# Redesigning a nanobody against Immunity protein 70

The target is Immunity protein 70 from Lachnospiraceae: MELYLAKTLDGMKKYGPIYDLSMEPAERVESYQFGFEENEWLLDNVIDGINAECDTLLDDGDYDFISADKCKALKDYLKKMDKSMIPSEYHEVIQKLIEFSDKAIEYGTGMAIDL

Our starting nanobody, numbered sequentially rather than by an antibody scheme, is: QVQLQESGGGLVQAGGSLRLSCAASGGLSSLESLAWFRQAPGKAREFAAGISGKGGYTDYEDSVKGRFTISRDNAKNTMYLQMNSLKPEDTAVYYCAAHEFSLRSALRYEDAFDYWGKGTQVTVSS

Co-folded model of the target and the binder:
Amino acid sequence: MELYLAKTLDGMKKYGPIYDLSMEPAERVESYQFGFEENEWLLDNVIDGINAECDTLLDDGDYDFISADKCKALKDYLKKMDKSMIPSEYHEVIQKLIEFSDKAIEYGTGMAIDL
Amino acid sequence: QVQLQESGGGLVQAGGSLRLSCAASGGLSSLESLAWFRQAPGKAREFAAGISGKGGYTDYEDSVKGRFTISRDNAKNTMYLQMNSLKPEDTAVYYCAAHEFSLRSALRYEDAFDYWGKGTQVTVSS
């Protein structure tokens, strides 16, 4: 399972609105790998809220792209989460989601999540 | 390479039913996103129904919701579109389309699909 952050969208393969960031070098795409336990926790606790707030269709086993124009809502949702309710082992994946959403806004690009 | 072949089209009276089939040579189980598009006379080809994640997620164009049901049978290498309560406005050539990856947010987009059938005519008389 991985997060991807596009530094550029130039030359990326596209399937409808979805940019495929998975085969790109580090100068074009930043990635963050996370494990099965983080993936299951996100699905159980976070993903439904992201879908509701960002009008997205994220789910288990799917690859999807979140454009820069949705990343403000994503960042705002994640920052509103009660951190005392987040087990410490999941703090890093939440901080990466916030970091990537913030950078996607800065670059005017987007991010992807492979669940 | 995967080849798709539609069947089951024909002429039907309004209110009737048809079931379209899309057979996949080379196997359906490797195709995670499947869809039906339709092209009415003089119109652009438009999304009708989609299924992603090997039967997990389904999506429908608003005008067919509750009347059309998409399904897949991996053992038979076939996708289906059950069309009930047919209307003259459903008259179109129906195309099946496929992609290897699960791309829920892209099901409605023609340019998300790499494999296409040749189409089958559905004509609904008033």
């Amino acid at each position: 399972m991985e997060l991807y952050l596009a530094k550029t969208l130039d030359g990326m393969k596209k399937y409808g609105p979805i940019y495929d960031l998975s085969m790109e070098p580090a100068e074009r795409v930043e990635s963050y790998q996370f494990g099965f336990e983080e993936n299951e926790w996100l699905l159980d606790n976070v993903i439904d809220g992201i879908n509701a707030e960002c009008d997205t269709l994220l789910d288990d086993g799917d690859y999807d792209f979140i454009s820069a124009d949705k990343c403000k809502a994503l960042k705002d949702y994640l920052k509103k989460m009660d951190k005392s309710m987040i087990p410490s082992e999941y703090h890093e994946v939440i901080q990466k989601l916030i970091e990537f959403s913030d950078k996607a806004i800065e670059y005017g690009t987007g991010m992807a999540i492979d669940l | 390479q995967v080849q798709l072949q539609e069947s089951g089209g024909g002429l039907v009276q309004a209110g009737g039913s048809l079931r379209l089939s899309c057979a996949a040579s080379g196997g359906l189980s490797s195709l995670e996103s499947l869809a039906w598009f339709r092209q009415a006379p003089g119109k652009a080809r438009e999304f009708a129904a989609g299924i992603s994640g090997k039967g997990g997620y389904t999506d429908y164009e608003d005008s067919v919701k509750g009347r059309f049901t998409i399904s897949r049978d991996n053992a038979k290498n076939t996708m289906y579109l059950q069309m009930n309560s047919l209307k003259p406005e459903d008259t179109a050539v129906y195309y099946c389309a496929a992609h290897e990856f699960s791309l829920r947010s892209a099901l409605r987009y023609e340019d998300a699909f790499d494999y296409w059938g040749k189409g089958t005519q559905v004509t609904v008389s008033s």

Every structure and binding outcome here is computed, and none has been measured.

## F101K, S102T and R104K

We begin in the binder's CDR3 loop. F101 has no stable partner, S102 hydrogen-bonds to target D62, and R104 lies against target L57 and salt-bridges D59 and D62. Under these substitutions, predicted binding is essentially unaffected, so the starting design remains our reference.

K101 hydrogen-bonds to target S22, T102 rests on D62, and K104 keeps both bridges, probably because it keeps the charge. Binder Y109 gains target Y15, while L103 and A106 lose target I18.

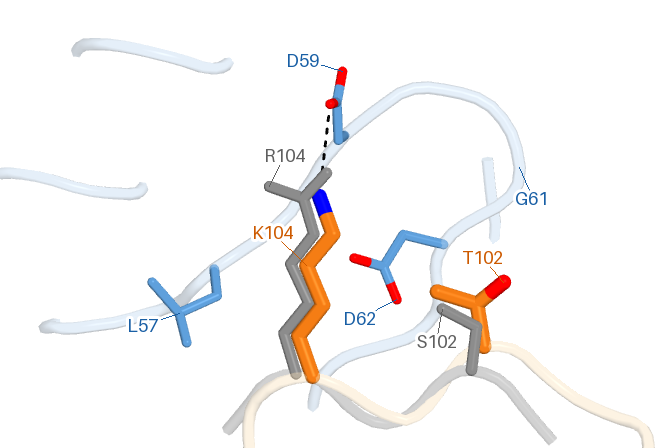
R104K and S102T beside target L57, D59 and D62, with old side chains gray, new ones orange and target residues blue. Each close-up shows one of several predicted models, with close polar atoms joined by dashes; only those that persist from model to model count as bonds in the text.

## S105Q, Y109N and D111S

Binder S105 hydrogen-bonds to target D64, Y109 covers target G16 and P17, and D111 hydrogen-bonds to the G16 backbone. The bottom line is much poorer predicted binding.

The mutant has no reliable placement on the target. Three contacts are disturbed together, so we cannot single one out.

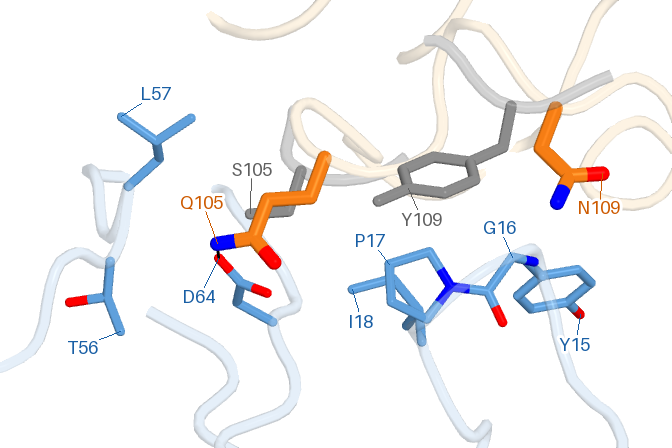
S105Q and Y109N near target G16, P17 and D64.

## L103R and S105L

Binder L103 nestles against target Y15 and I18, while S105 bonds to target D64. When you put in this pair, predicted affinity falls.

The binding geometry becomes uncertain. Plausibly, we have put charge on a hydrophobic patch and taken a hydrogen-bond donor from an acid.

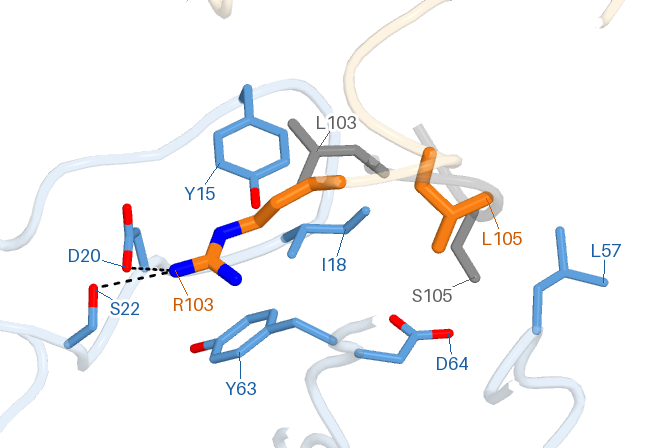
L103R and S105L near target Y15, I18 and D64.

## Y57W, S102L and Y109L

Binder Y57, in CDR2, grazes target L57; S102 bonds to target D62, and Y109 covers G16 and P17. Under this trio, modelled binding is far worse.

No dependable complex emerges. Leucine offers neither serine's hydroxyl nor tyrosine's flat ring, and either loss could matter.

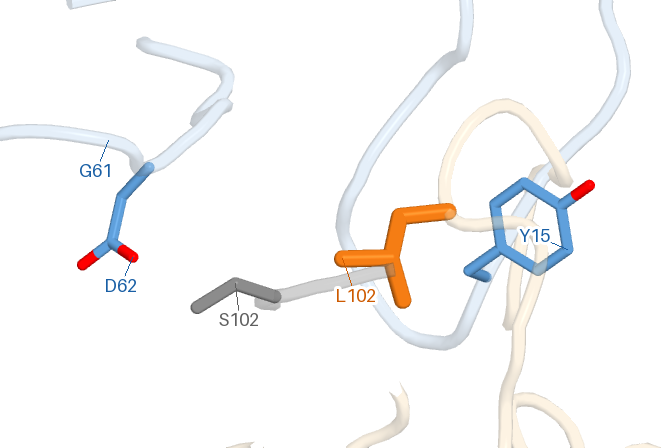
S102L, overlaid on the reference pose, near target Y15, G61 and D62.

## S102Y and R104F

Both binder residues engage target D62, and R104 also reaches L57 and D59. The verdict on these two aromatics is much poorer predicted binding.

We get no trustworthy contacts, but trading a positive charge and a small side chain for bulky rings probably suits this acidic patch badly.

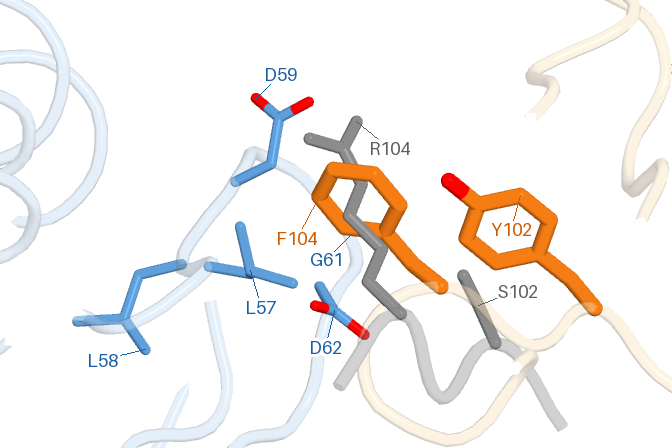
R104F and S102Y beside target L57, D59 and D62.

## Y109K

Here we change only the binder's ring over target G16 and P17. When you put lysine there, computed affinity falls sharply.

The nanobody finds no convincing position. A flexible, charged chain is probably a poor replacement for a flat surface against glycine and proline.

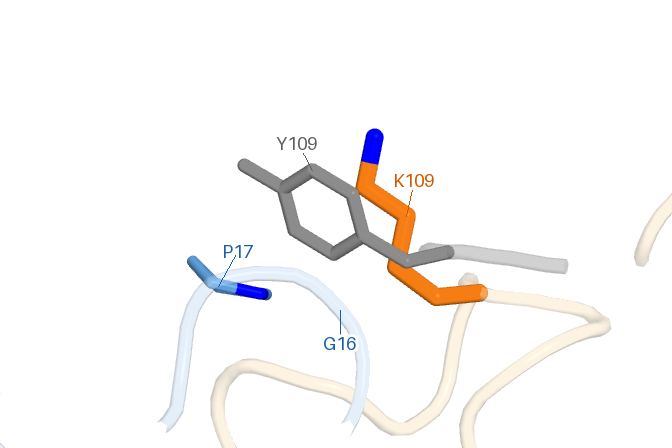
Y109K beside target G16 and P17.

## A112G

Binder A112, in CDR3, rests against target Y15. Under A112G, predicted binding is far better, and this mutant becomes the reference.

G112 only brushes target Y15 and G16, but look along the loop. Binder S102 gains a backbone-to-backbone hydrogen bond with target Y63, L103 also meets Y63, and A106 shifts from target I18 to Y15. Removing a methyl group may give the loop room or flexibility to settle against the target's strand.

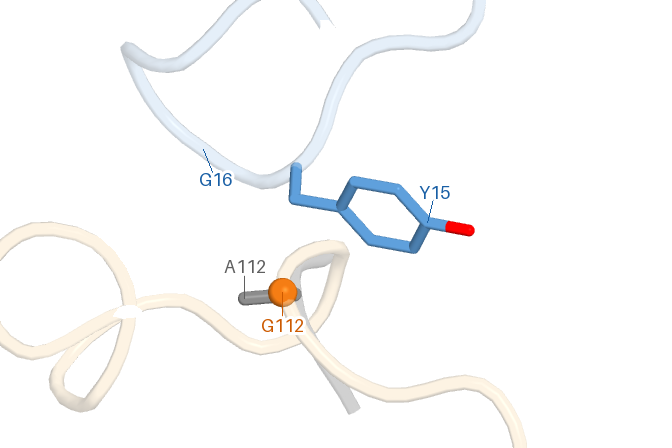
A112G beside target Y15 and G16.

## H99Y and D111L

In CDR3, H99 leans on target Y15 and D111 bonds to the target's G16 backbone. The bottom line here is much poorer expected binding.

The complex is unresolved. Leucine's side chain cannot make that hydrogen bond, though the larger ring at 99 may also contribute.

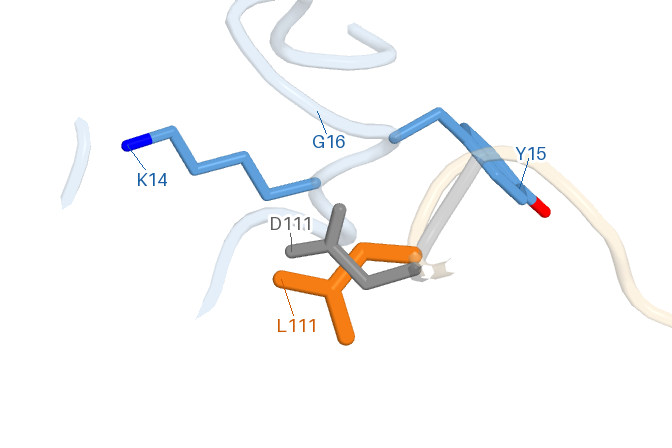
D111L, overlaid on the reference pose, near target K14, Y15 and G16.

## S102K, A106R and D114W

Binder S102 holds target D62 and Y63, and A106 touches target Y15. The binder's D114 salt-bridges target K13 and hydrogen-bonds to Y15. When you make all three substitutions, predicted affinity plunges.

No clear docking remains, perhaps because three larger side chains crowd a closely fitted loop.

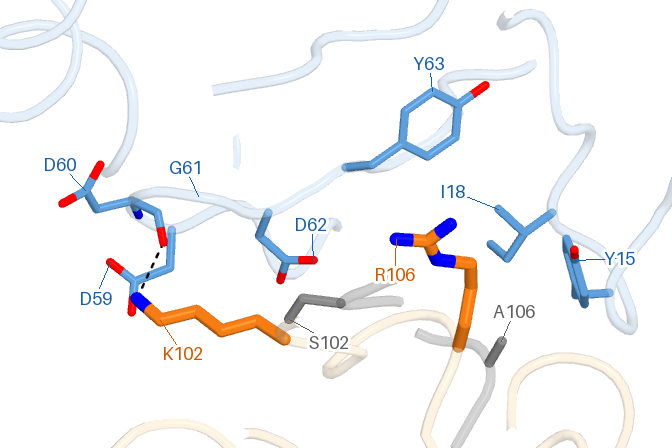
S102K and A106R near target Y15, D62 and Y63.

## S105D and Y109F

Binder S105 now touches target I18 as well as D64; Y109 still covers G16 and P17. Under this pair, computed binding is far worse.

The placement is unreliable. Aspartate may repel target D64, but we cannot rule out a cost from losing the tyrosine hydroxyl.

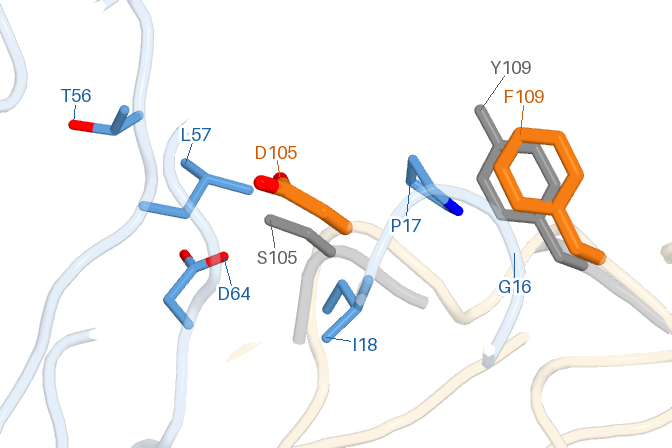
S105D and Y109F near target G16, P17, I18 and D64.

## Y57F, S102G and Y109R

Binder Y57 contacts target L57, S102 holds D62 and Y63, and Y109 covers G16 and P17. The upshot is much poorer predicted binding.

F57 loses its contact, and G102 keeps the backbone bond but releases target D62. R109 still covers the same patch. Binder F101 gains target D20, while S105 and A106 lose I18 and Y15, respectively. Several small losses may add up.

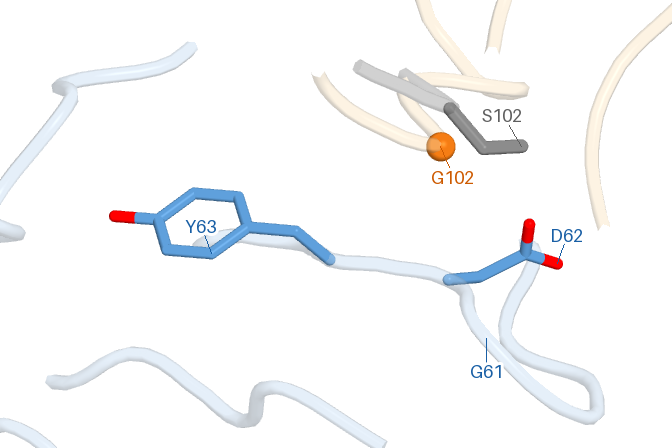
S102G beside target G61, D62 and Y63.

## G112E

Binder G112 only skims target Y15 and G16. When you put glutamate there, modelled affinity drops steeply.

No credible arrangement appears. Given that glycine also outperforms alanine, this position probably favors minimal bulk or a flexible backbone.

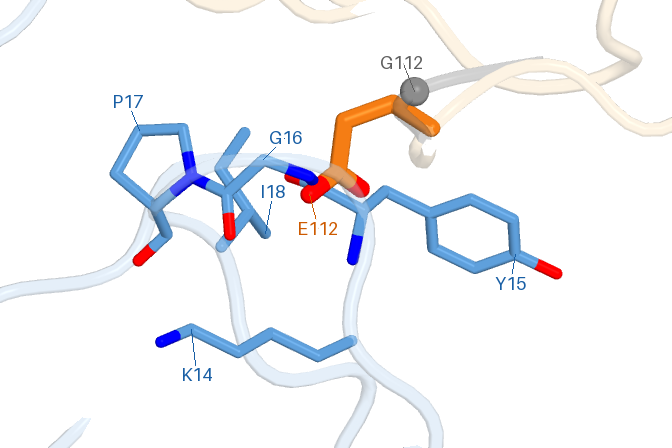
G112E, overlaid on the reference pose, near target Y15, G16 and P17.

## S102T

Binder S102 bonds to target D62 and the Y63 backbone. Under S102T alone, predicted binding is far worse.

T102 has no lasting contact, and binder D114 stops packing against target Y15. Our first mutant tolerates threonine, so context seems to matter: the extra methyl may not fit the loop as it sits with G112.

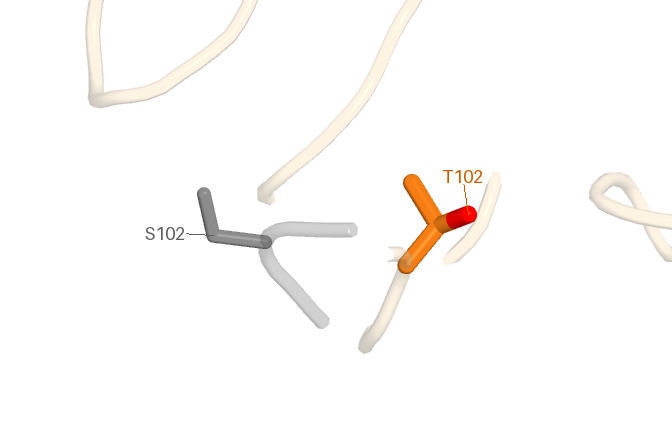
S102T, with the reference binder overlaid on the new pose and no target residue close enough to draw.

## D114N

Binder D114 pairs with target K13 and both bonds to and packs against Y15. The bottom line on D114N is predicted binding about unaffected, and we keep aspartate.

N114 merely grazes target Y15. The contacts do not explain why that costs so little.

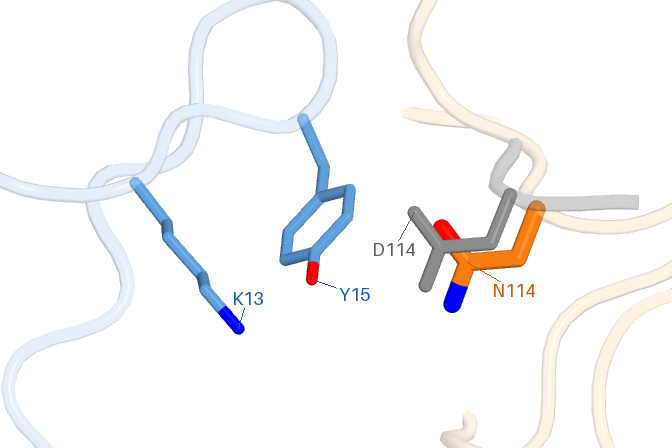
D114N beside target K13 and Y15.

## E32K, G55R and S105R

Binder E32 in CDR1 and G55 in CDR2 have no stable partners; S105 meets target I18 and D64. When you put in these positive residues, predicted affinity rises, giving us a new reference.

R105 salt-bridges target D64, hydrogen-bonds to the F65 backbone and lies along P17, I18, T56 and L57. R55 bridges target D59 and D60, and binder K54 now touches D60. K32 makes no lasting contact. Matching the target's negative charge is a likely explanation.

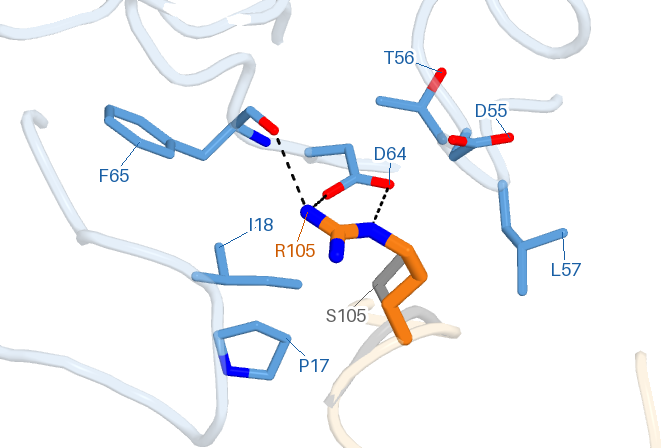
S105R among target P17, I18, T56, L57, D64 and F65.

## R55G

This reversal removes the binder arginine bridging target D59 and D60. Under R55G, modelled binding is about unchanged, and the reference keeps R55.

G55 loses the bridges, while binder Y57 gains target L57. So R55 looks dispensable, pointing to S105R for the previous gain, although we have not separated it from E32K.

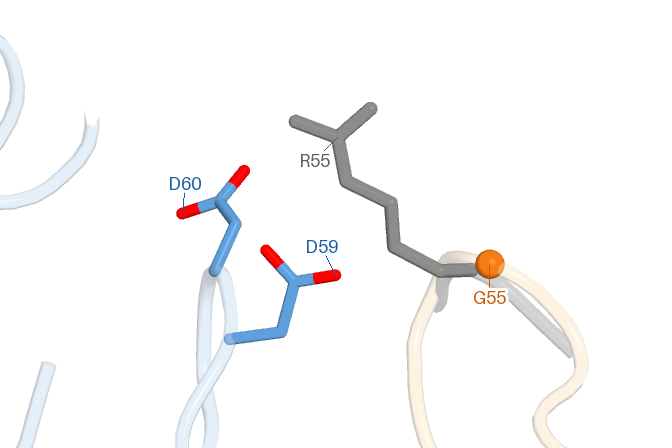
R55G beside target D59 and D60.

## H99N and F101R

Binder H99 leans on target Y15, and F101 hardly reaches target D20 and S22. The verdict is improved predicted binding, and both substitutions join the reference.

N99 retains target Y15. R101 salt-bridges the target's D20 and D114, hydrogen-bonds to S22 and rests against Y63. These contacts suggest arginine contributes, but neither substitution is tested alone.

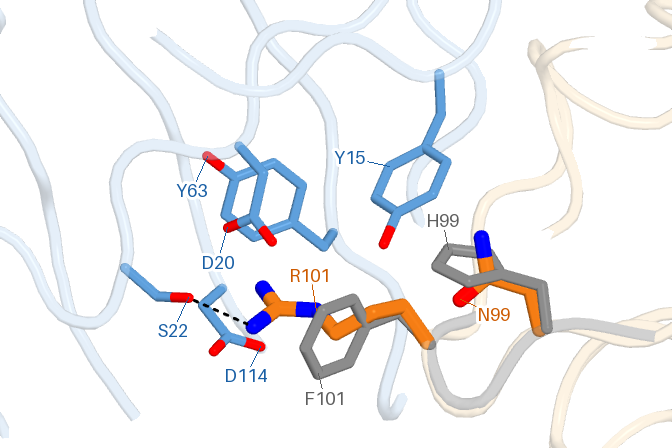
F101R and H99N among target Y15, D20, S22, Y63 and D114.

## Y109R, G112F and D114G

Binder Y109 covers target G16 and P17, G112 skims Y15 and G16, and binder D114 holds target K13 and Y15. When you make these substitutions, expected affinity falls, and the reference stands.

R109 and F112 both meet target Y15, while G114 disengages. Binder N99 loses Y15, and R105 loses target P17 and T56, suggesting that the loop has shifted.

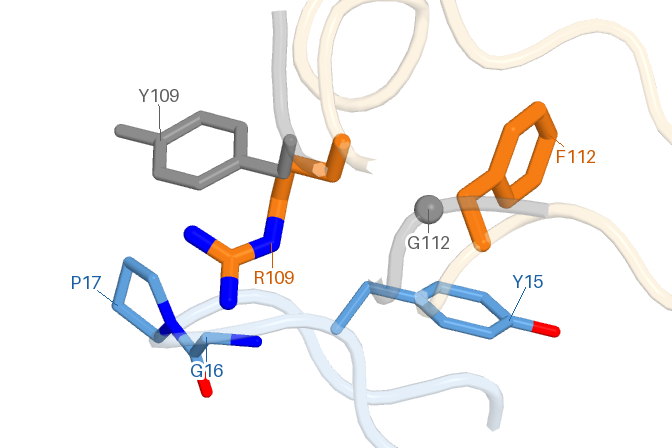
Y109R and G112F beside target Y15, G16 and P17.

## What this target wants

Our best design carries E32K, G55R, H99N, F101R, S105R and A112G. Its interface is confidently modelled, and it is predicted to bind far better than the start: QVQLQESGGGLVQAGGSLRLSCAASGGLSSLKSLAWFRQAPGKAREFAAGISGKRGYTDYEDSVKGRFTISRDNAKNTMYLQMNSLKPEDTAVYYCAANERSLRRALRYEDGFDYWGKGTQVTVSS

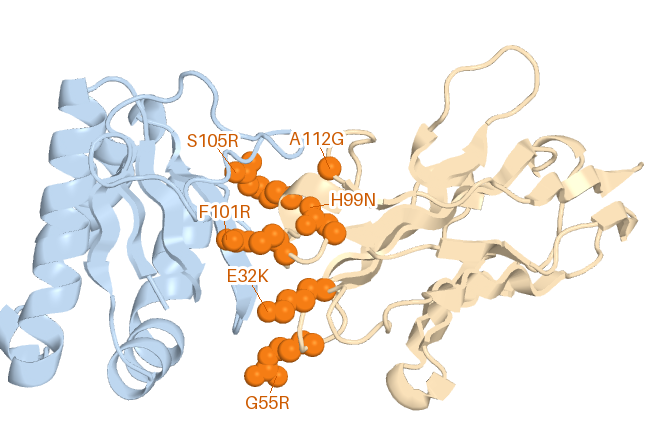
The final complex, with the target pale blue, the binder pale orange and side chains that differ from the start as orange spheres.

The predictions favor a CDR3 that brings positive charge to the target's acids: R101 to D20 and D114, R104 (or perhaps lysine) to D59 and D62, and R105 to D64. They also favor glycine at binder position 112 and, alongside it, serine at 102 against target D62 and Y63.

Around target Y15 to I18, they favor keeping the binder's hydrophobic L103, small A106, aromatic Y109 and hydrogen-bonding D111, though only Y109 is tested alone. The salt bridges from binder R55 and D114 appear optional. Above all, the predictions argue against enlarging positions 102 or 112, removing the ring at 109, or placing an acid at 105.